The target was Cx9C motif-containing protein 4, from Gnathostomata.

Target sequence: MPQKDPCQKQACEIQKCLQANNYMESKCQAVIQELRKCCARYPKGRSPVCSGFEKEEEEKLALKSASK

Starting minibinder sequence: SEKLEKEAIKDFREILRALEKLEKEDPSVKKYRRIFMFEAIFILKMADDKEIGENALKFFKKIKKAAKKEGDVKKIKKLMKQFRKFVKANQ

Here is the predicted structure of the unmutated complex.
């Protein structure tokens, strides 16, 4: 139904930050964290923008579960 | 168009998976995989602008071939730099 990604705004902010900072990801951690937070709100596969976080989020979840 | 968007999402995910495999052998690939991931906004533009969408998909096809079939890290880096210029020119 909607073609818009629910995390599109966060992705746009990251792209602006990367372009302003010579694509140095280290200077854009705040906006990248906002995208990570947005991606955590939605089921796997719902947001194409979040596709690269699926493995990383799965790994973080496994680490938290293993704490006991 | 919807067809272009669906194909681009498929290629995008395949590229990311292929880069993850190459990253295990060459850690320098991680930076390019993450930057490519953040440039996913052009998947969304494919639905709004046919010309931009067709050009972005051509980049995805080249990057996919270099990553999946060739495993050519130097070619991937060159293509990613070219794609980055394309993205900047069309924001």
């Amino acid at each position: 139904m909607p073609q818009k990604d629910p995390c599109q705004k966060q992705a746009c902010e990251i792209q602006k930050c990367l372009q302003a900072n010579n694509y140095m990801e280290s200077k854009c951690q705040a906006v990248i964290q906002e995208l990570r937070k947005c991606c955590a709100r939605y089921p796997k596969g719902r947001s194409p923008v979040c596709s690269g976080f699926e493995k990383e989020e799965e790994e973080k979840l496994a680490l938290k579960s293993a704490s006991k | 168009s919807e067809k272009l968007e669906k194909e681009a999402i498929k290629d995008f995910r395949e590229i990311l998976r292929a880069l993850e495999k190459l990253e295990k052998e060459d850690p320098s690939v991680k930076k390019y995989r993450r930057i490519f991931m953040f440039e996913a906004i052009f998947i969304l533009k494919m639905a709004d602008d046919k010309e931009i969408g067709e050009n972005a998909l051509k980049f995805f096809k080249k990057i996919k071939k270099a990553a999946k079939k060739e495993g050519d890290v130097k070619k991937i880096k060159k293509l990613m730099k070219q794609f980055r210029k394309f993205v900047k020119a069309n924001q």

All structures and binding outcomes described here came from computation, not from experiment.

The first mutant, F38V, changed a residue in binder helix 2 that lay against target I14, L18, E25, I32 and F53. The modelled interaction got weaker, and the starting design remained the template. No reliable binding pose emerged; valine was probably too short to fill this largely hydrophobic patch.

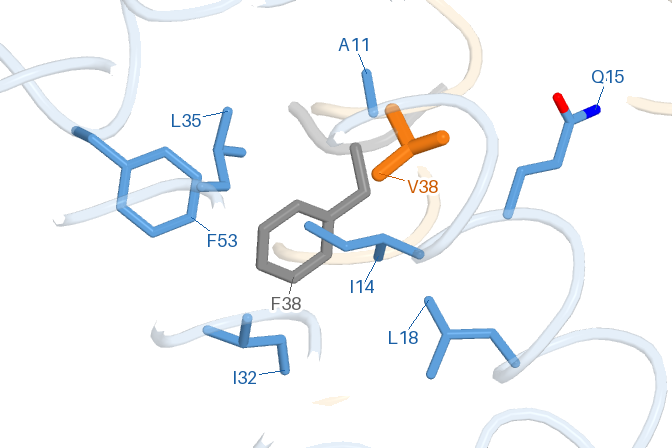
F38V, with the old side chain gray, the new one orange, and target residues including I14, L18 and I32 blue. These views use one predicted model apiece and draw its polar contacts as dashes; only those that persist from model to model count as bonds in the text.

I9V and R13Y came together in helix 1, where I9 touched target P48, and R13 made a hydrogen bond to target S51 and a salt bridge to E54. The pair was predicted to be neutral and was not kept. V9 had no consistent contact and Y13 rested on S51, suggesting that the original contacts were dispensable or compensated.

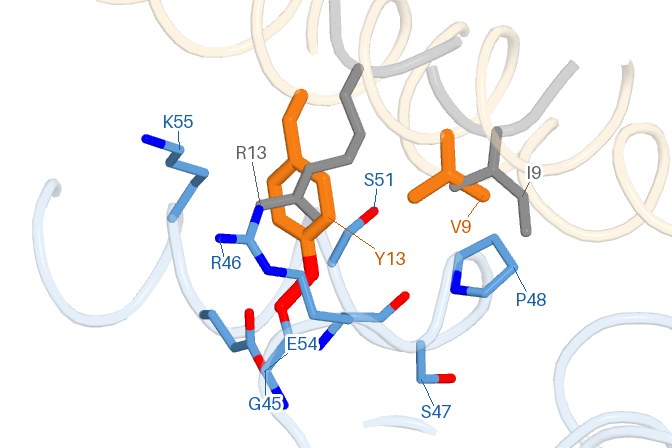
I9V and R13Y near target P48, S51 and E54.

E39N replaced a helix 2 glutamate that only grazed target Q15 and Y23. Predicted binding hardly moved, so the template stood. N39 hydrogen-bonded to Q15, but binder I35 lost contact with Y23, perhaps cancelling any gain.

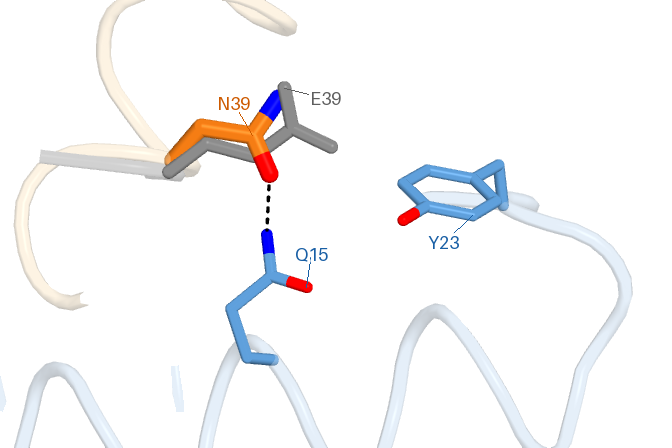
E39N beside target Q15 and Y23.

R34E reversed a helix 2 charge that formed salt bridges with target E25 and E56 while lying near target R36. It was computed to be unfavorable and was dropped. The binder could not be placed with confidence, plausibly because glutamate would repel the acidic partners.

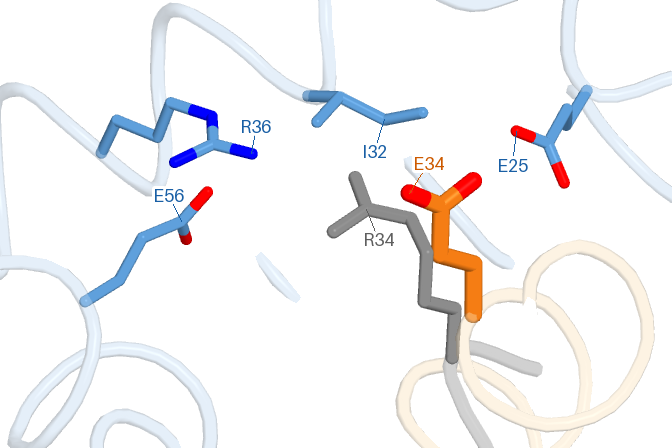
R34E with target E25, R36 and E56.

The next mutant combined E39P, at the fringe of target Q15 and Y23, with R84L, at a helix 4 arginine resting on Y23. It was a poorer predicted binder and was set aside. Its pose was uncertain. Proline may have disrupted helix 2, but the loss of arginine could also have mattered.

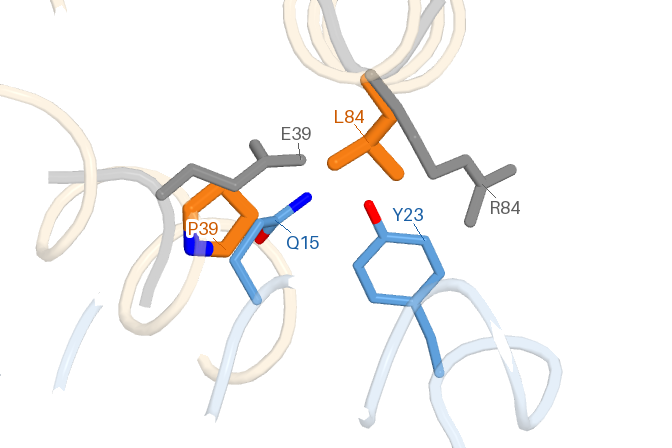
E39P and R84L near target Q15 and Y23.

R34K put lysine in place of the arginine that bridged target E25 and E56. This replacement was expected to hurt and was not adopted. No dependable pose was found. Positive charge alone seemed insufficient, so arginine's reach and broad hydrogen-bonding group probably counted.

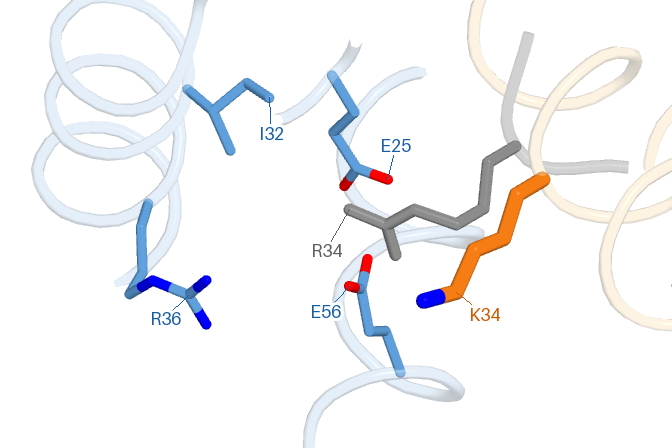
R34K with target E25, R36 and E56.

L44H and K88H introduced histidines where L44 lay against target Q8 and K88 brushed target Q19. The modelled interaction stayed about level, leaving the template unchanged. H44 kept Q8 and hydrogen-bonded to target D5, while H88 settled against Q19. Binder Q91 lost its hydrogen bond to Q19, possibly offsetting these additions.

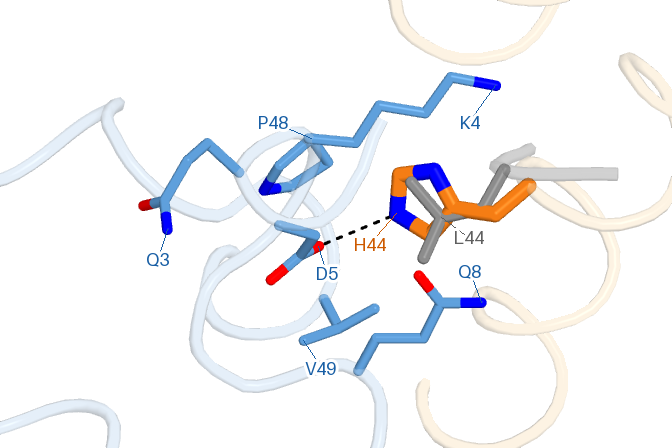
L44H near target D5, Q8 and P48.

K45G removed a helix 2 side chain with no consistent target contact, and the accompanying R84M replaced the arginine on target Y23. The modelled interaction got stronger, and this mutant became the template. M84 stayed on Y23, while the binder shifted and G45 skimmed target K4, D5, Q8, P48 and V49. Binder F42 gained a backbone hydrogen bond to Q8 and V87 reached target Q15, although binder F12 and M37 left target S51 and G52, respectively. Glycine may have allowed a closer approach, but this mutant did not separate the replacements.

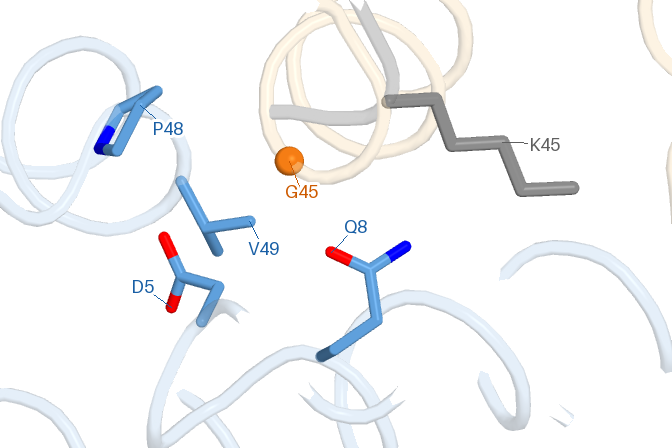
K45G near target D5, Q8, P48 and V49, with the old binder overlaid on the new pose.

I35V and K88R altered residues lying against target Y23 and Q19, respectively. They were predicted to be neutral together and were not retained. V35 still met Y23, R88 only brushed Q19 and Y23, and binder V87 left target Q15. Both replacements preserved side-chain character, which may explain the tolerance.

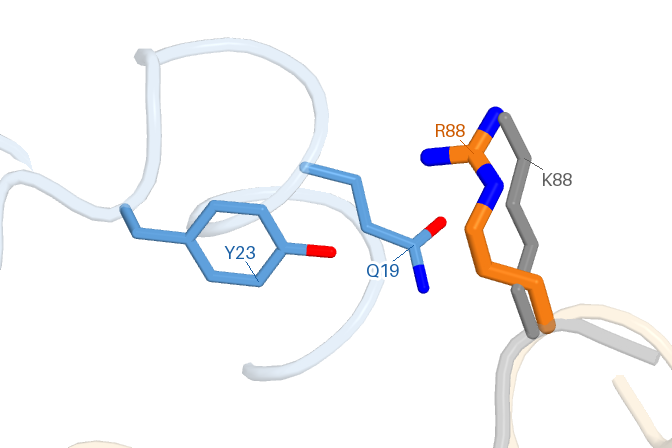
K88R beside target Q19 and Y23.

Q91L replaced the binder's terminal glutamine, which hydrogen-bonded to target Q19. It was expected neither to help nor to hurt, and Q91 stayed. L91 lay against target C12, Q15 and K16, while binder I35 lost target Y23, apparently an even trade.

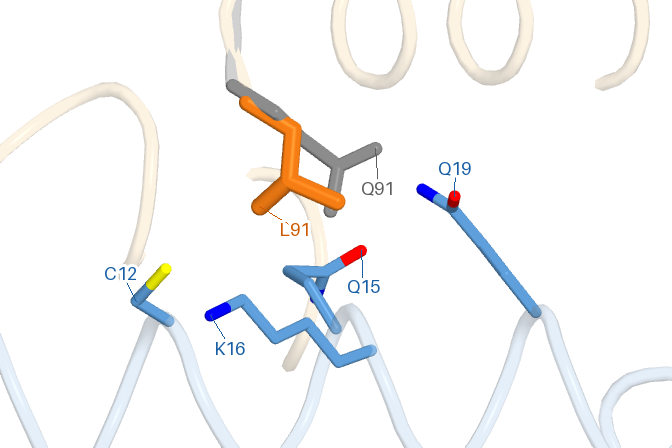
Q91L with target C12, Q15, K16 and Q19.

G45V added a branched side chain where glycine skimmed the target around Q8 and V49. The result was a poorer predicted binder, so glycine remained. V45 touched Q8 and binder E39 hydrogen-bonded to target Y23, but binder F42 lost its backbone hydrogen bond to Q8. That bond had also been absent with K45, suggesting that bulk here obstructed the close fit.

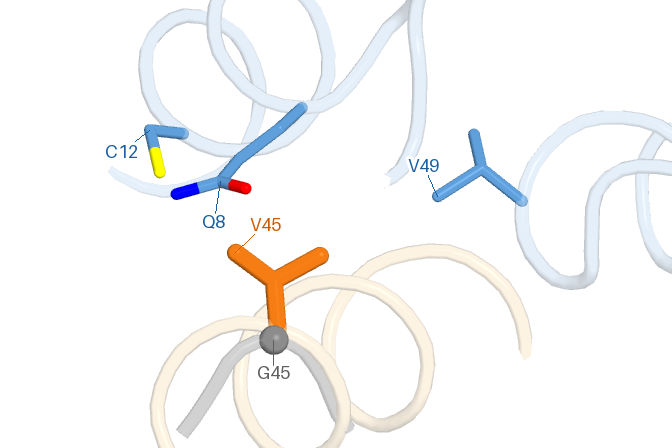
G45V near target Q8, C12 and V49, with the old binder superposed on the new pose.

E20R changed a glutamate close to the similarly charged target E59, and I41N changed an isoleucine resting on target V49 and G52. The combination was computed to be neutral and was not carried forward. R20 formed a salt bridge with E59, N41 hydrogen-bonded to the backbone of V49 and G52, and binder F12 and M37 regained target S51 and G52. The cost of burying a polar asparagine may have balanced these gains.

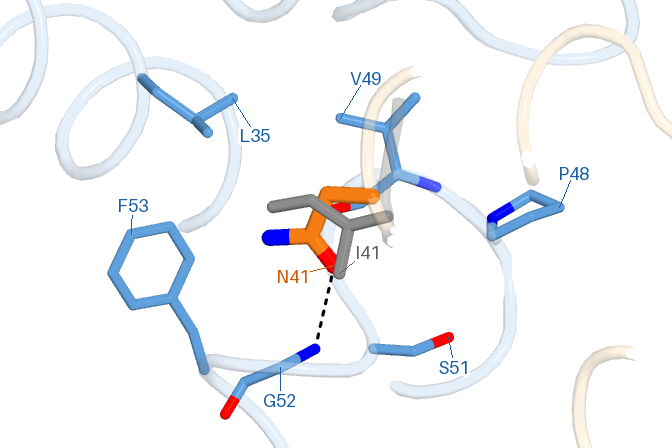
I41N among target V49, G52 and F53.

F38L replaced the ring that contacted target I14, L18, E25 and I32, at a position with a backbone hydrogen bond to target Q15. It was predicted to be beneficial and entered the template. L38 kept the packing partners, binder F12 returned to target S51, and binder R13 gained a salt bridge to target E54, although binder R34 neared target R36. Leucine probably fitted more comfortably than phenylalanine while reaching farther than valine.

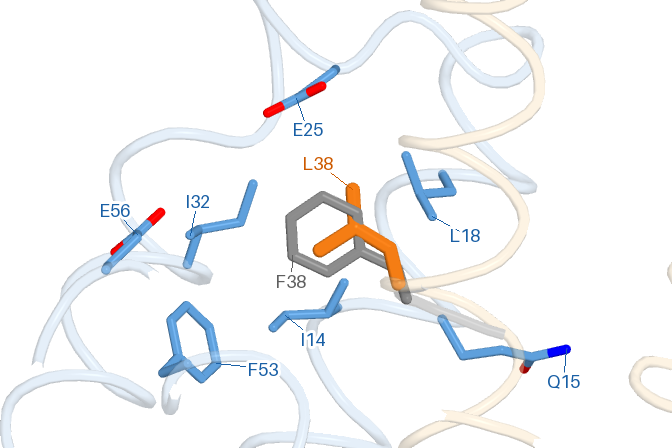
F38L against target I14, L18, E25 and I32.

M37K placed a charge where methionine lay on target G52. The modelled interaction weakened, and M37 was kept. K37 formed a salt bridge with target E56 and a hydrogen bond to the backbone of target F53; among other shifts, binder F12 lost target S51. The new polar contacts may not have repaid the cost of stripping water from lysine.

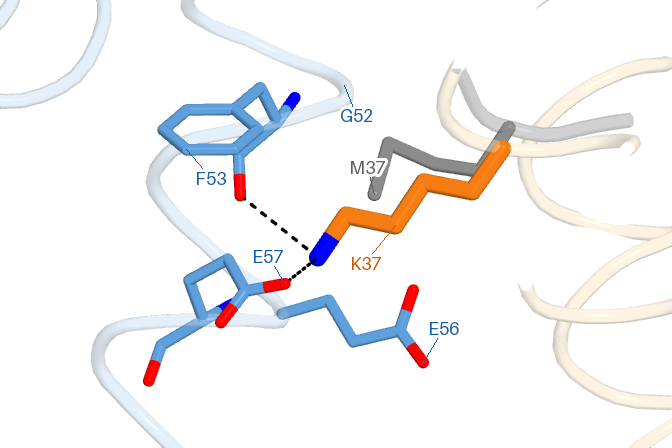
M37K near target G52, F53 and E56.

L44F and V87M enlarged residues touching target P48 and Q15, respectively. This mutant was a far poorer predicted binder and was discarded. F44 stayed on P48, but M87 only grazed target Q15 and Q19. Binder F12, M37 and F42 lost target S51, G52 and A11, respectively, despite new hydrogen bonds to target Y23 and Q8. Added bulk may have unseated the binder, though neither replacement could be blamed alone.

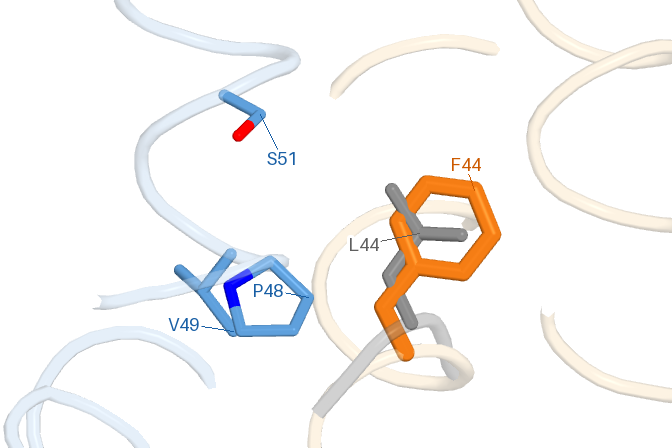
L44F beside target P48, V49 and S51.

E5Y put an aromatic ring at a helix 1 position touching target P48. It was predicted to be deleterious and was not taken up. Y5 still met P48, but binder D48 lost its salt bridge with target K4, which suggested an indirect cost.

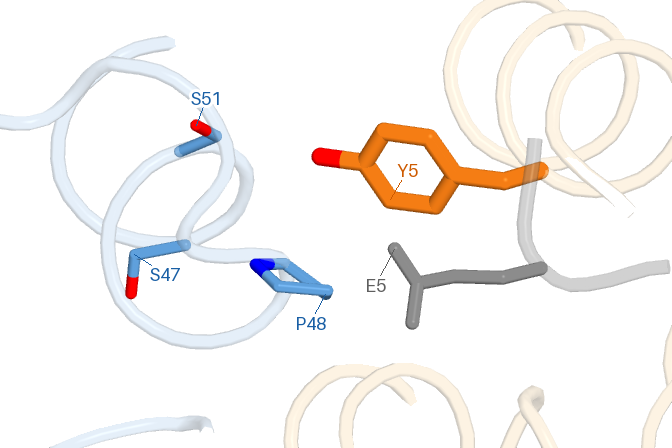
E5Y near target S47, P48 and S51.

L38H exchanged the leucine among target I14, L18, E25 and I32 for histidine. Computed to be unfavorable, it left the template as it was. H38 kept those neighbors and added a hydrogen bond to E25, but a polar ring probably suited the mostly nonpolar patch less well.

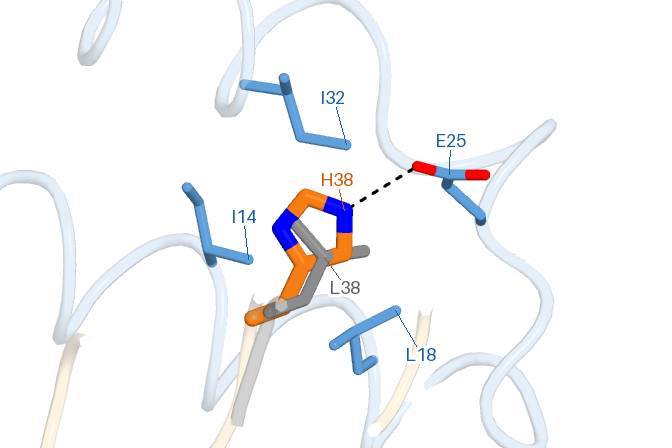
L38H against target I14, L18, E25 and I32.

M84R returned arginine to the position where methionine rested on target Y23. It was expected to help, and the mutant became the template. R84 also lay on Y23, binder I35 rejoined that ring, and binder L38 gained a backbone hydrogen bond to target Q15, which binder V87 no longer touched. Arginine may have offered a cation–aromatic attraction. The result also pointed to K45G as the likely source of the earlier paired gain.

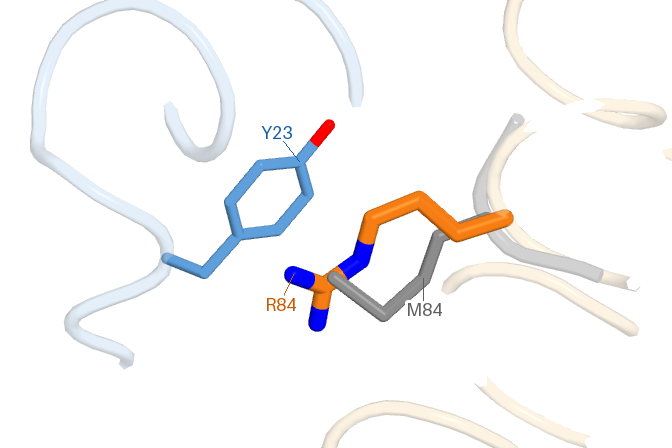
M84R beside target Y23.

I9K put lysine in place of the helix 1 isoleucine on target P48. The modelled interaction grew weaker, so I9 stayed. K9 still touched P48, and the contacts did not explain the difference.

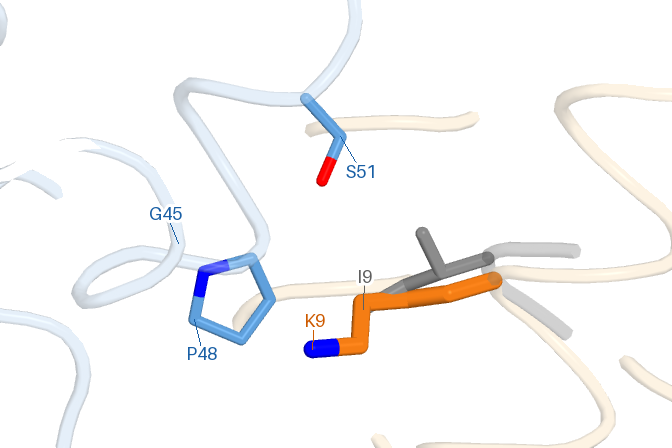
I9K near target G45, P48 and S51.

The best design overall was the template produced by M84R. It differed from the start only by F38L and K45G, and was a far better predicted binder with a confidently modelled interface.

Final sequence: SEKLEKEAIKDFREILRALEKLEKEDPSVKKYRRIFMLEAIFILGMADDKEIGENALKFFKKIKKAAKKEGDVKKIKKLMKQFRKFVKANQ

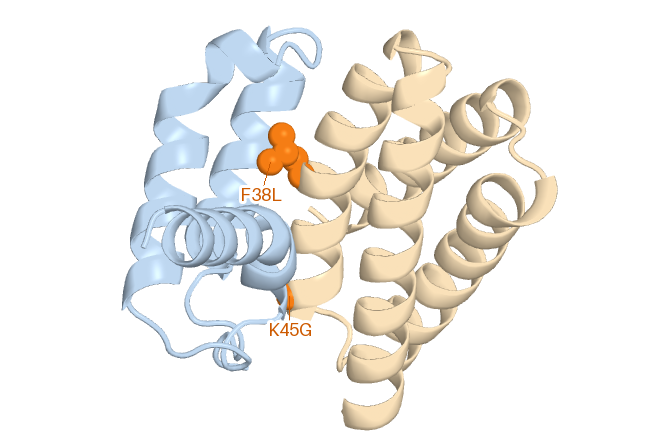
The final complex, with the target pale blue, the binder pale orange, and side chains that differ from the start as orange spheres.

The predictions favored an interface carried by binder helix 2. Position 38 did best with leucine against target I14, L18 and I32, and position 45 with glycine, which apparently let binder F42 make its backbone hydrogen bond to target Q8. Arginine was preferred at binder position 34, opposite target E25, and at 84, against target Y23. Methionine at binder position 37 and isoleucine at 9 supplied nonpolar contact with target G52 and P48.

The predictions argued against valine or histidine at binder position 38, bulk at 45, glutamate at 34, lysine at 9, 34 or 37, and tyrosine at 5. They also disfavored E39P with R84L and, strongly, L44F with V87M. Extra hydrogen bonds or salt bridges from replaced side chains did not reliably strengthen modelled binding; this target appeared to favor a close fit with nonpolar side chains of suitable size.